A leucine on a loop of the target, a bacterial DUF5680 domain-containing protein, lies between the first and third helices of a 68-residue minibinder. That loop and a short stretch of nearby strand make up the site.

Target sequence: MTSYSPAELLAFILAAKRATYVGSGQKLLSYRLGSHDLQYFEGDWAYHDSYLGESDFIGEEAVYFRGQVVWAMNYFGRILRPERITSAQAGQMIKVSLTKMYAEGRFLGGFEHTEGGLTYVDTSEGDEAYFTGREWILREGEKVYELVYHGGLVK

Starting binder: MSLEEAYEKQQREGIAQIKRIIREGEAEGKDPETIRQLRRALEKIKRDGDLLKYIWEANKAIFKIRND

Folding the sequences together gives this model.
């Protein structure tokens, strides 16, 4: 048995996502050439998010307990209609929407938010142990941004 | 620019960033022990010419300074 519960892992994942989503990711040193890296530390726990790209980007989040990786996810997001949404507009809508979902104590299980002519949608299958999912933004009924993700426990 | 030159440039920029964070943290009165931790990481990086070897140590200190 690990020295932590599934609930403790979930709580840390959410704390890390909240802190890094509203934090200053550009303030940490890059681990790979051209990467953008965000980290969050709390007691025995560490979180590391590292991604490449800007408008179209691919990355990985990992959680460590006492120096051992225990959970991870990959994500790939892209602007589908650059003439109808900028990276900044998409990023702001994603930030607002994910902040609301994380405040509900979860990062899976679906979410929808409409603001300023944009609708954010997230759908997923599974739980924190093994999941896949997708998020997108609609503008006037047209998908202008999308991201796919998957992850779970690693050993 | 070659890939090697790009990596060298990124390392120089990382070292410069560490130096800036130390100077700003001292000026803002951040925790002296955390500043010492970052300075020790910087000295190891300079000694070995290898930022990545000490990047976890450096980033942990930077995180603490920024959340001080």

The structures and the effects on binding described here are all computed, so they are informed estimates and not measurements.

## Trial 1: F63Y

The first mutation, F63Y in binder helix 3, is predicted to help binding. The phenylalanine rests against Y40 and F41 on the target's strand, and the tyrosine keeps both while also reaching Q39. Nearby, binder N59 gains packing and a hydrogen bond with target Y31. The broader contact across strand and loop may account for the gain. F63Y is carried forward.

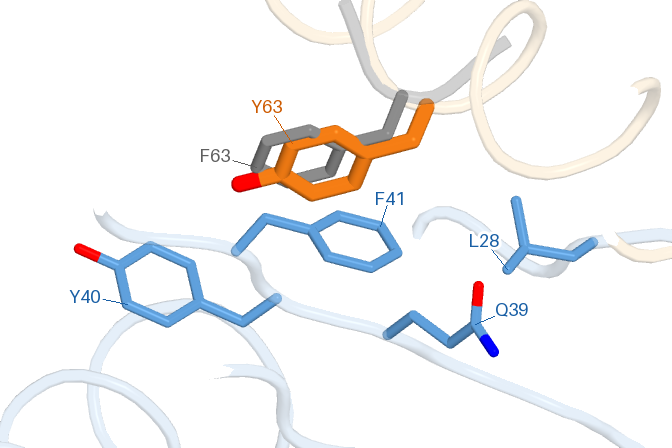
F63Y with target L28, Q39, Y40 and F41, showing the old side chain in gray, the new one in orange and the target's residues in blue. Here and below, any dashes link polar atoms that lie close in one sampled model; some don't hold up in repeat predictions, and the text doesn't count them.

## Trial 2: G14A

G14A against the running best is a tie in predicted binding. Glycine and alanine at this helix 1 position both only graze target L29. Alanine generally suits a helix better, but no net benefit shows here. Hydrogen bonds from binder Q10 to the target's G34 backbone and from binder N59 to target Y31 drop out. The glycine stays.

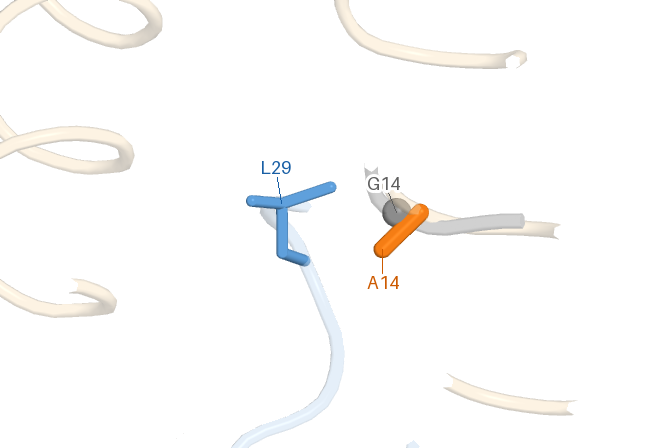
G14A beside target L29.

## Trial 3: Q10S and Q17L

Following Q10S and Q17L, both in helix 1, the binder is expected to bind about as strongly as before. The short serine gives up the glutamine's hydrogen bond to the target's G34 backbone and most of its contact with L33. At position 17, packing against target L29 becomes a light brush along K27, L28 and L29. Binder W56 picks up target F41, which may offset these losses. Neither mutation is kept.

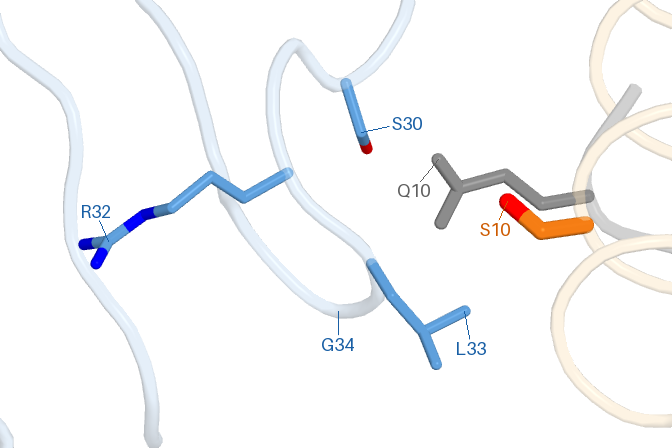
Q10S with target S30, R32, L33 and G34.

## Trial 4: I55F

With I55F, the binder's modelled grip on the target is far worse. The isoleucine, in helix 3, fits against target L29 and Y31, whereas the variant cannot be placed on the target with confidence. A likely reading is that there is too little room against the loop for an aromatic ring.

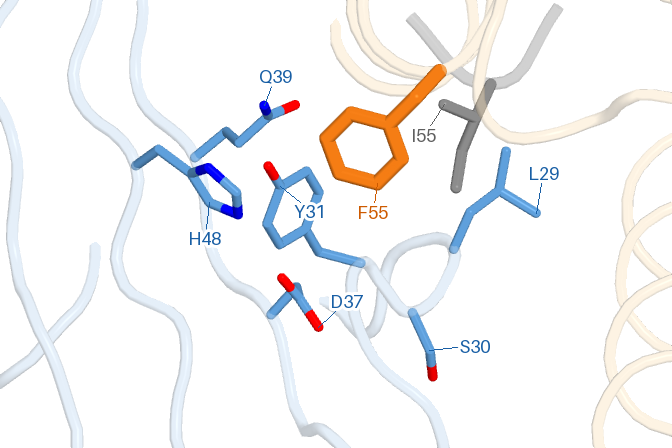
I55F among target L29, S30, Y31, D37, Q39 and H48.

## Trial 5: L52I

In the predictions, L52I appears to compromise binding. The leucine in helix 3 only skims target S30 and Y31, while the isoleucine settles onto Y31. Binder W56 also gains contact with target Q39, F41 and Y64, but binder N59 loses both its packing and its hydrogen bond with Y31. The branched side chain may shift the helix into a poorer seat despite the added contacts. The leucine stays.

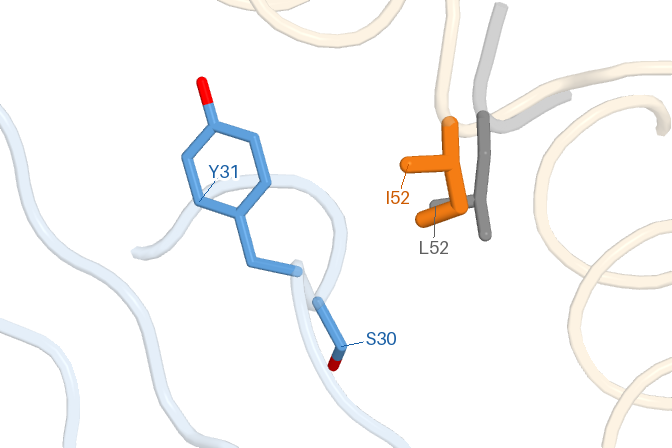
L52I next to target S30 and Y31.

## Trial 6: N59S

Next is N59S, which is predicted to hurt binding badly. This asparagine in helix 3 lies against target L28, L29 and Y31, and hydrogen-bonds to Y31 and the L29 backbone. With serine, no reliable bound arrangement emerges. Serine is polar too, but it is probably too short to reach the loop backbone and fill the same space.

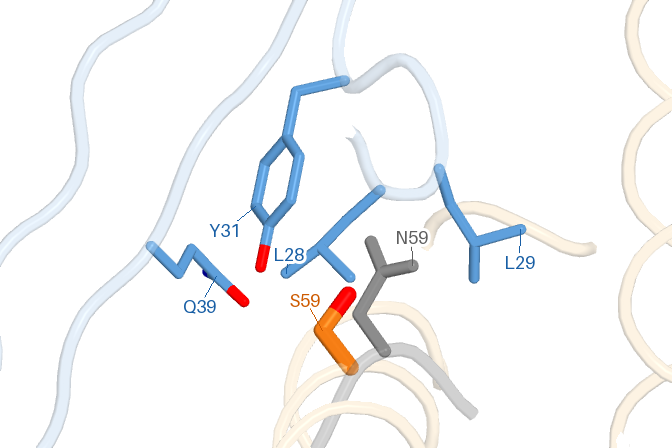
N59S with target L28, L29, Y31 and Q39.

## Trial 7: A6I

Between A6I and the running best, the computed advantage goes to the running best by a wide margin. The alanine, early in helix 1, sits against target L33, and the isoleucine variant has no dependable position on the target. Where a methyl group already makes contact, a larger branched side chain plausibly pushes the helix away from the loop.

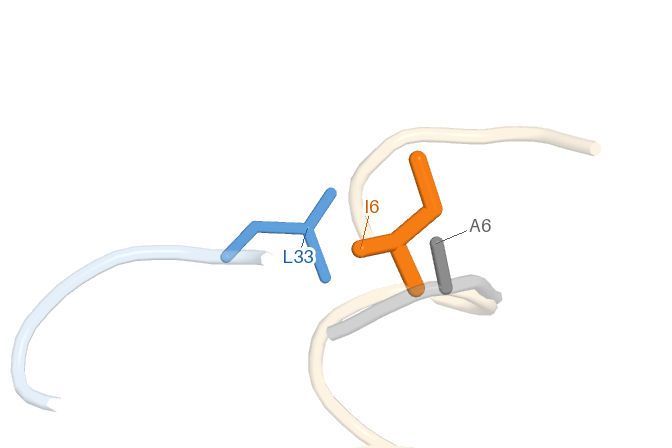
A6I beside target L33, with the variant laid onto the earlier design's pose.

## Trial 8: L3V and Q10T

Following L3V and Q10T, the binder is predicted to bind far more weakly. In helix 1, L3 has only a glancing contact with target L33, while Q10 lies against L33 and hydrogen-bonds to the G34 backbone. The variant's placement is too uncertain to read new contacts from. Both replacements branch close to the backbone, which tends to disfavor a helix, but the loss cannot be assigned to either alone.

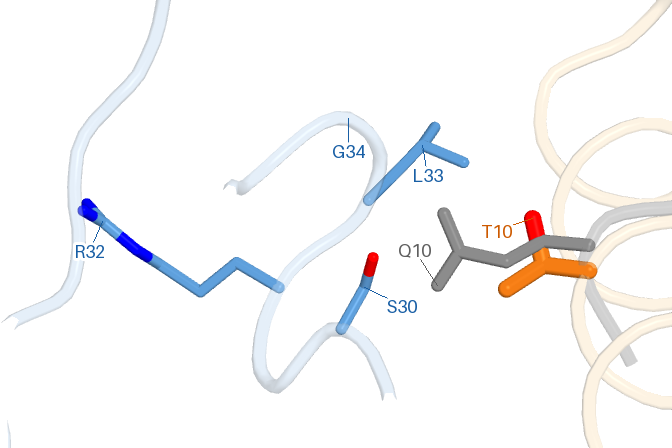
Q10T with target S30, R32, L33 and G34.

## Trial 9: N59L

With N59L, the expected hold on the target is much poorer. Leucine is close to asparagine in size, but its side chain cannot hydrogen-bond to target Y31 or the L29 backbone, and no convincing complex forms in the model. Taken with N59S, this suggests that the position needs both reach and a polar tip.

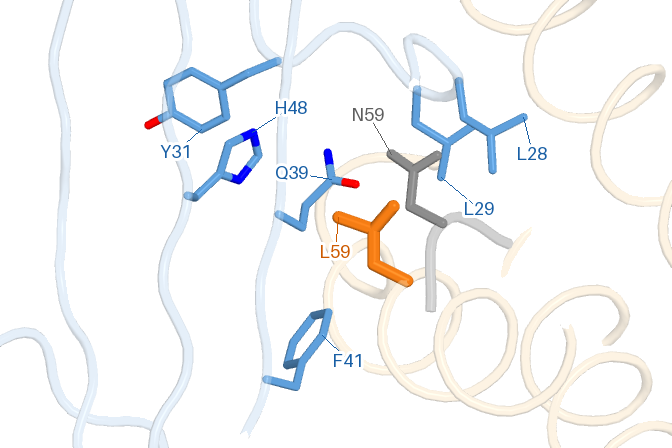
N59L among target L28, L29, Y31, Q39, F41 and H48.

## Trial 10: Q10H

As modelled, Q10H appears to weaken binding. The histidine keeps the glutamine's contact with target L33 and adds S30, but its hydrogen bond goes to the backbone of S30 instead of G34. Binder W56 also gains target F41. Since the G34 bond disappears without a net cost in trials 2 and 3, the contacts do not readily explain the decline. The glutamine stays.

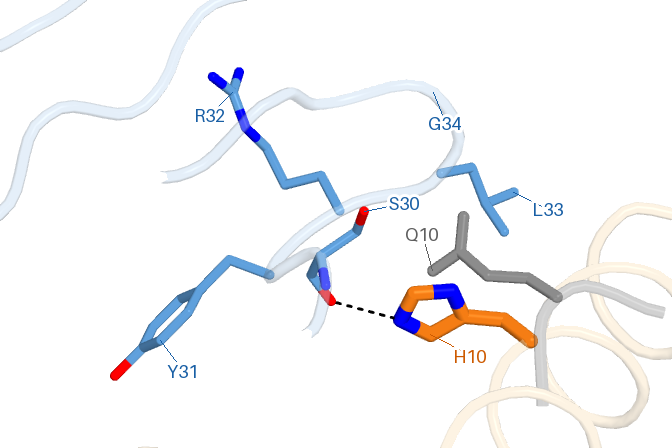
Q10H along the target loop from S30 to G34.

## Trial 11: A58L and N59V

Consider A58L and N59V, neighbors in helix 3: together they are predicted to hurt binding severely. The leucine makes firm contact with target L29, which the alanine hardly reaches. The valine keeps target L28 but trades L29 and Y31 for Q39 and F41, losing the asparagine's hydrogen bonds. Elsewhere, binder K60 gains target F41 and binder R66 gains target L28, while binder Q17 leaves target L29 and binder Y63 leaves target Q39. Loss of the polar anchor would fit the other N59 results, though A58L may contribute.

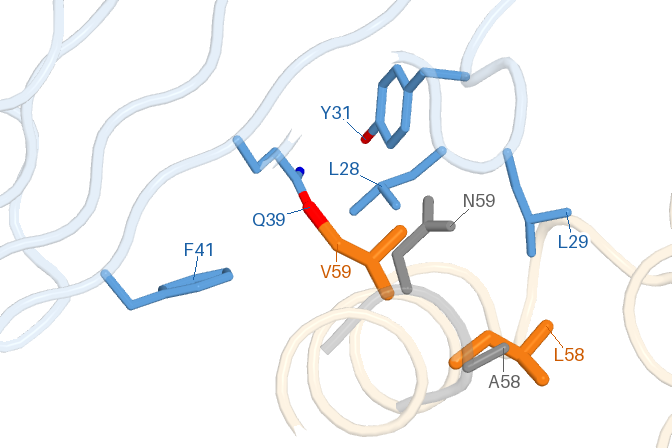
N59V and A58L with target L28, L29, Y31, Q39 and F41.

## Trial 12: I55V

I55V against the running best gives the variant the advantage in predicted binding. Valine is one carbon smaller than isoleucine and still touches target L29 and Y31. Binder N59 loses its hydrogen bond to Y31, so that particular bond seems dispensable. Alongside I55F, the result suggests a tight space where a compact side chain lets helix 3 sit more comfortably. I55V is carried forward.

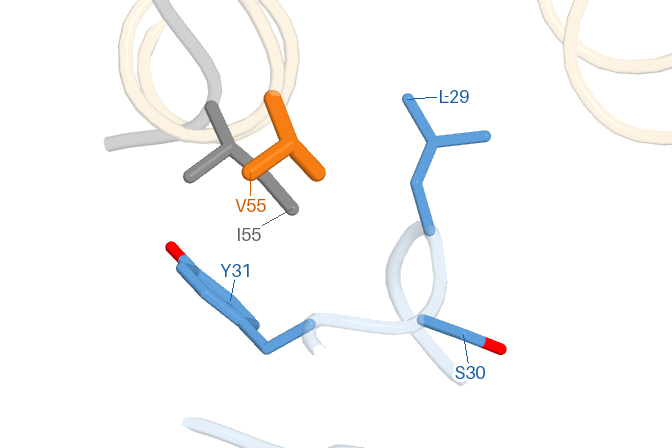
I55V against target L29, S30 and Y31.

## Trial 13: Y63F

Following Y63F, which restores the starting residue, computed binding is far weaker. In the running best, the tyrosine lies on target Y40 and F41 and now also hydrogen-bonds to the F41 backbone. Phenylalanine keeps the packing but not the bond. Binder N59 leaves target Y31 and bonds to Q39, while binder W56 and K60 pick up target Y31 and F41, respectively. The cost may come from this wider rearrangement, so it does not prove that the bond is required. The tyrosine stays.

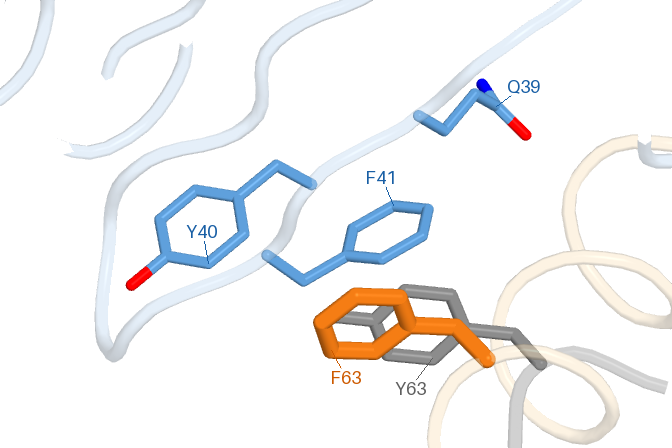
Y63F beside target Q39, Y40 and F41.

## Trial 14: Y7L and I21V

With Y7L and I21V, both in helix 1, the predicted grip is far worse. Leucine at position 7 touches target L33, as the tyrosine does, and position 21 has no consistent target contact with either side chain. Binder Q17 even gains a hydrogen bond to the target's K27 backbone, and binder W56 meets target Y31. The contacts do not explain the loss, and neither mutation can be singled out.

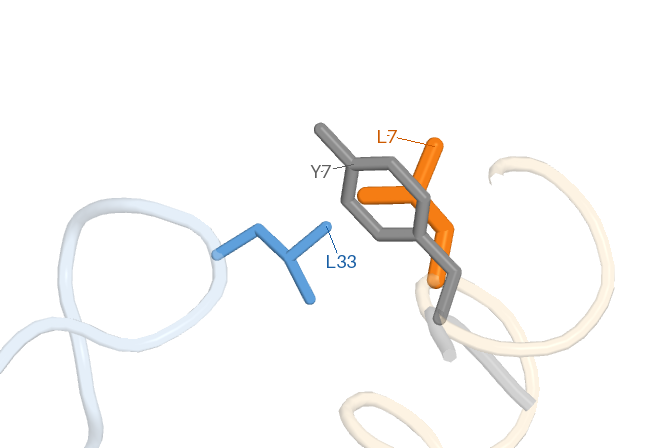
Y7L beside target L33.

## Trial 15: I18F

By the computed comparison, I18F appears to compromise binding heavily. Both side chains reach from helix 1 to target L29, and no other contact changes, so the cause is not evident. One possibility is that the rigid ring fits poorly where the binder's helices close around that leucine.

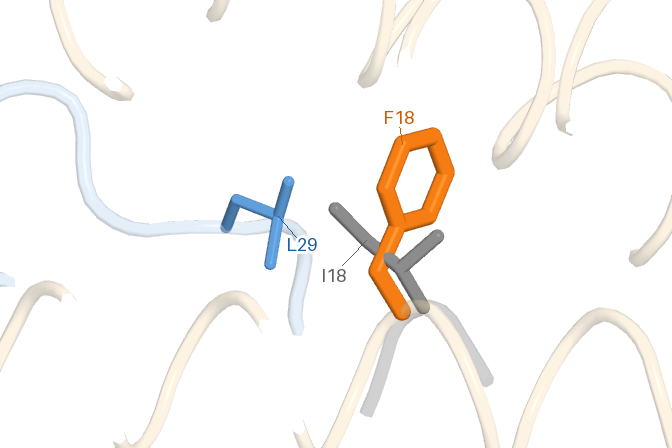
I18F against target L29.

## Trial 16: R66L

Turning to R66L, the prediction is that it helps binding. Near the end of helix 3, the arginine lies against target Q26 and hydrogen-bonds to it and to the K27 backbone. Leucine retains only the packing with Q26. Hydrogen bonds at an interface's edge compete with water, and a long arginine is costly to hold still, so a shorter nonpolar contact may be the better bargain. R66L is carried forward.

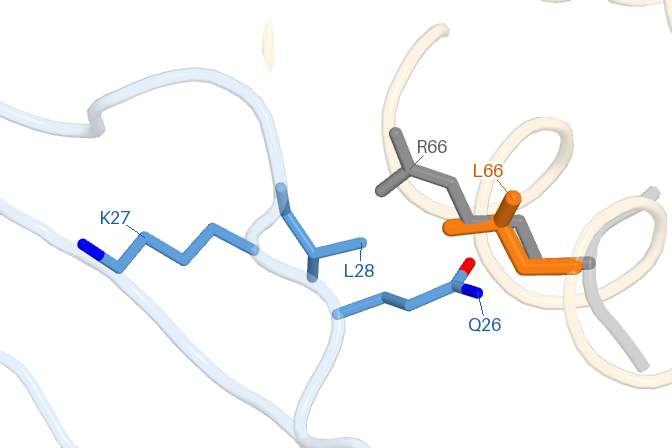
R66L with target Q26, K27 and L28.

## Trial 17: W56Y and K60R

Set against the running best, W56Y with K60R has the advantage in modelled binding. Contact with target F41 passes from one turn of helix 3 to the next: the tyrosine gives up the tryptophan's hold on it and only brushes target Y31, while the arginine, replacing a lysine with no steady partner, lies against F41. Arginine's flat end group generally suits an aromatic ring. Binder L3 also closes on target L33, binder L52 meets target Y31, and binder N59 regains its hydrogen bond to Y31. The gain belongs to the pair, and both are carried forward.

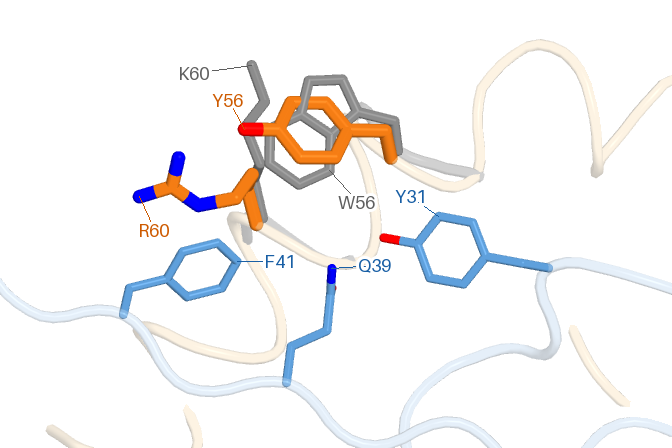
W56Y and K60R with target Y31, Q39 and F41.

## Trial 18: Y63L

Following Y63L, the binder is expected to bind about as strongly as before. Leucine keeps target Q39 and F41 and adds L28, but loses Y40 and the hydrogen bond to the F41 backbone. Binder I62 also loses touch with target L28. In this background, neither the ring nor the hydroxyl seems essential, perhaps because leucine packs well in a different way. The running best keeps its tyrosine.

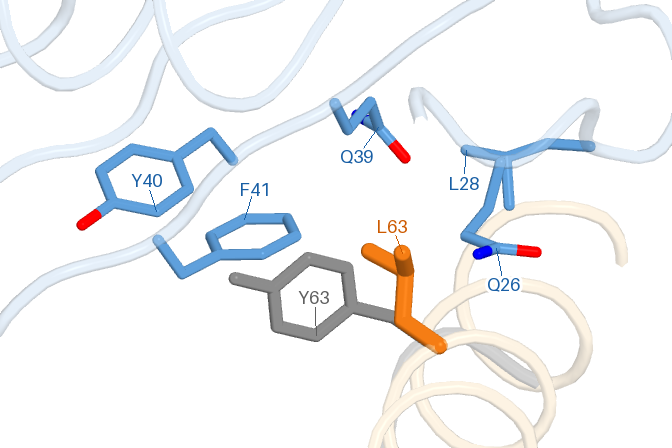
Y63L among target Q26, L28, Q39, Y40 and F41.

## The final design

The best design overall comes from trial 17 and carries I55V, W56Y, K60R, F63Y and R66L. It is predicted to bind far better than the start, and its interface is modelled with confidence.

Final binder: MSLEEAYEKQQREGIAQIKRIIREGEAEGKDPETIRQLRRALEKIKRDGDLLKYVYEANRAIYKILND

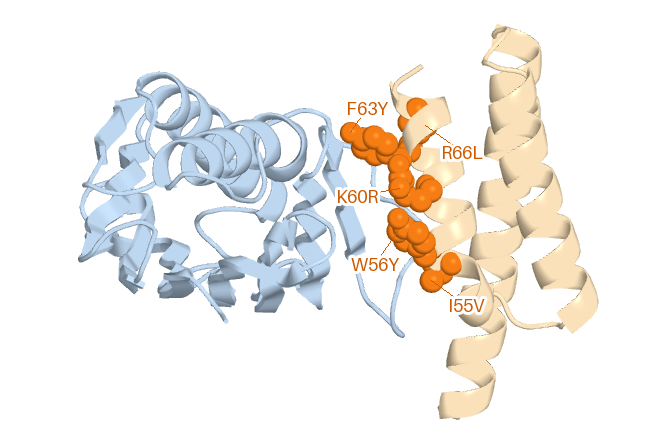
The whole final complex, with the target in pale blue, the binder in pale orange and the side chains that differ from the start as orange spheres.

## What this target wants

The predictions favor a close, mostly nonpolar fit around target L29, with a polar anchor to its backbone. Binder N59 supplies that anchor, and every variant that replaces it fares far worse. Binder Q17, I18, V55 and I62 complete the fit. A small valine is preferred at 55, and phenylalanine is best avoided at both 18 and 55.

Around target L33, the favored binder residues are L3, a small A6, Y7 and Q10, whose amide reaches the loop backbone. Isoleucine at 6 and histidine at 10 are disfavored, as are the pairs L3V with Q10T and Y7L with I21V. Beside target Y31, binder position 52 does better with leucine than isoleucine.

On the target's Q39 to F41 strand, the predictions favor tyrosine over phenylalanine at binder position 63, with leucine a comparable choice in the final background. They also favor binder Y56 and R60 together, and leucine over arginine at binder position 66, against target Q26. Added contacts alone are a poor guide to predicted binding here: the favored designs keep N59 on the loop and avoid extra bulk against target L29 and L33.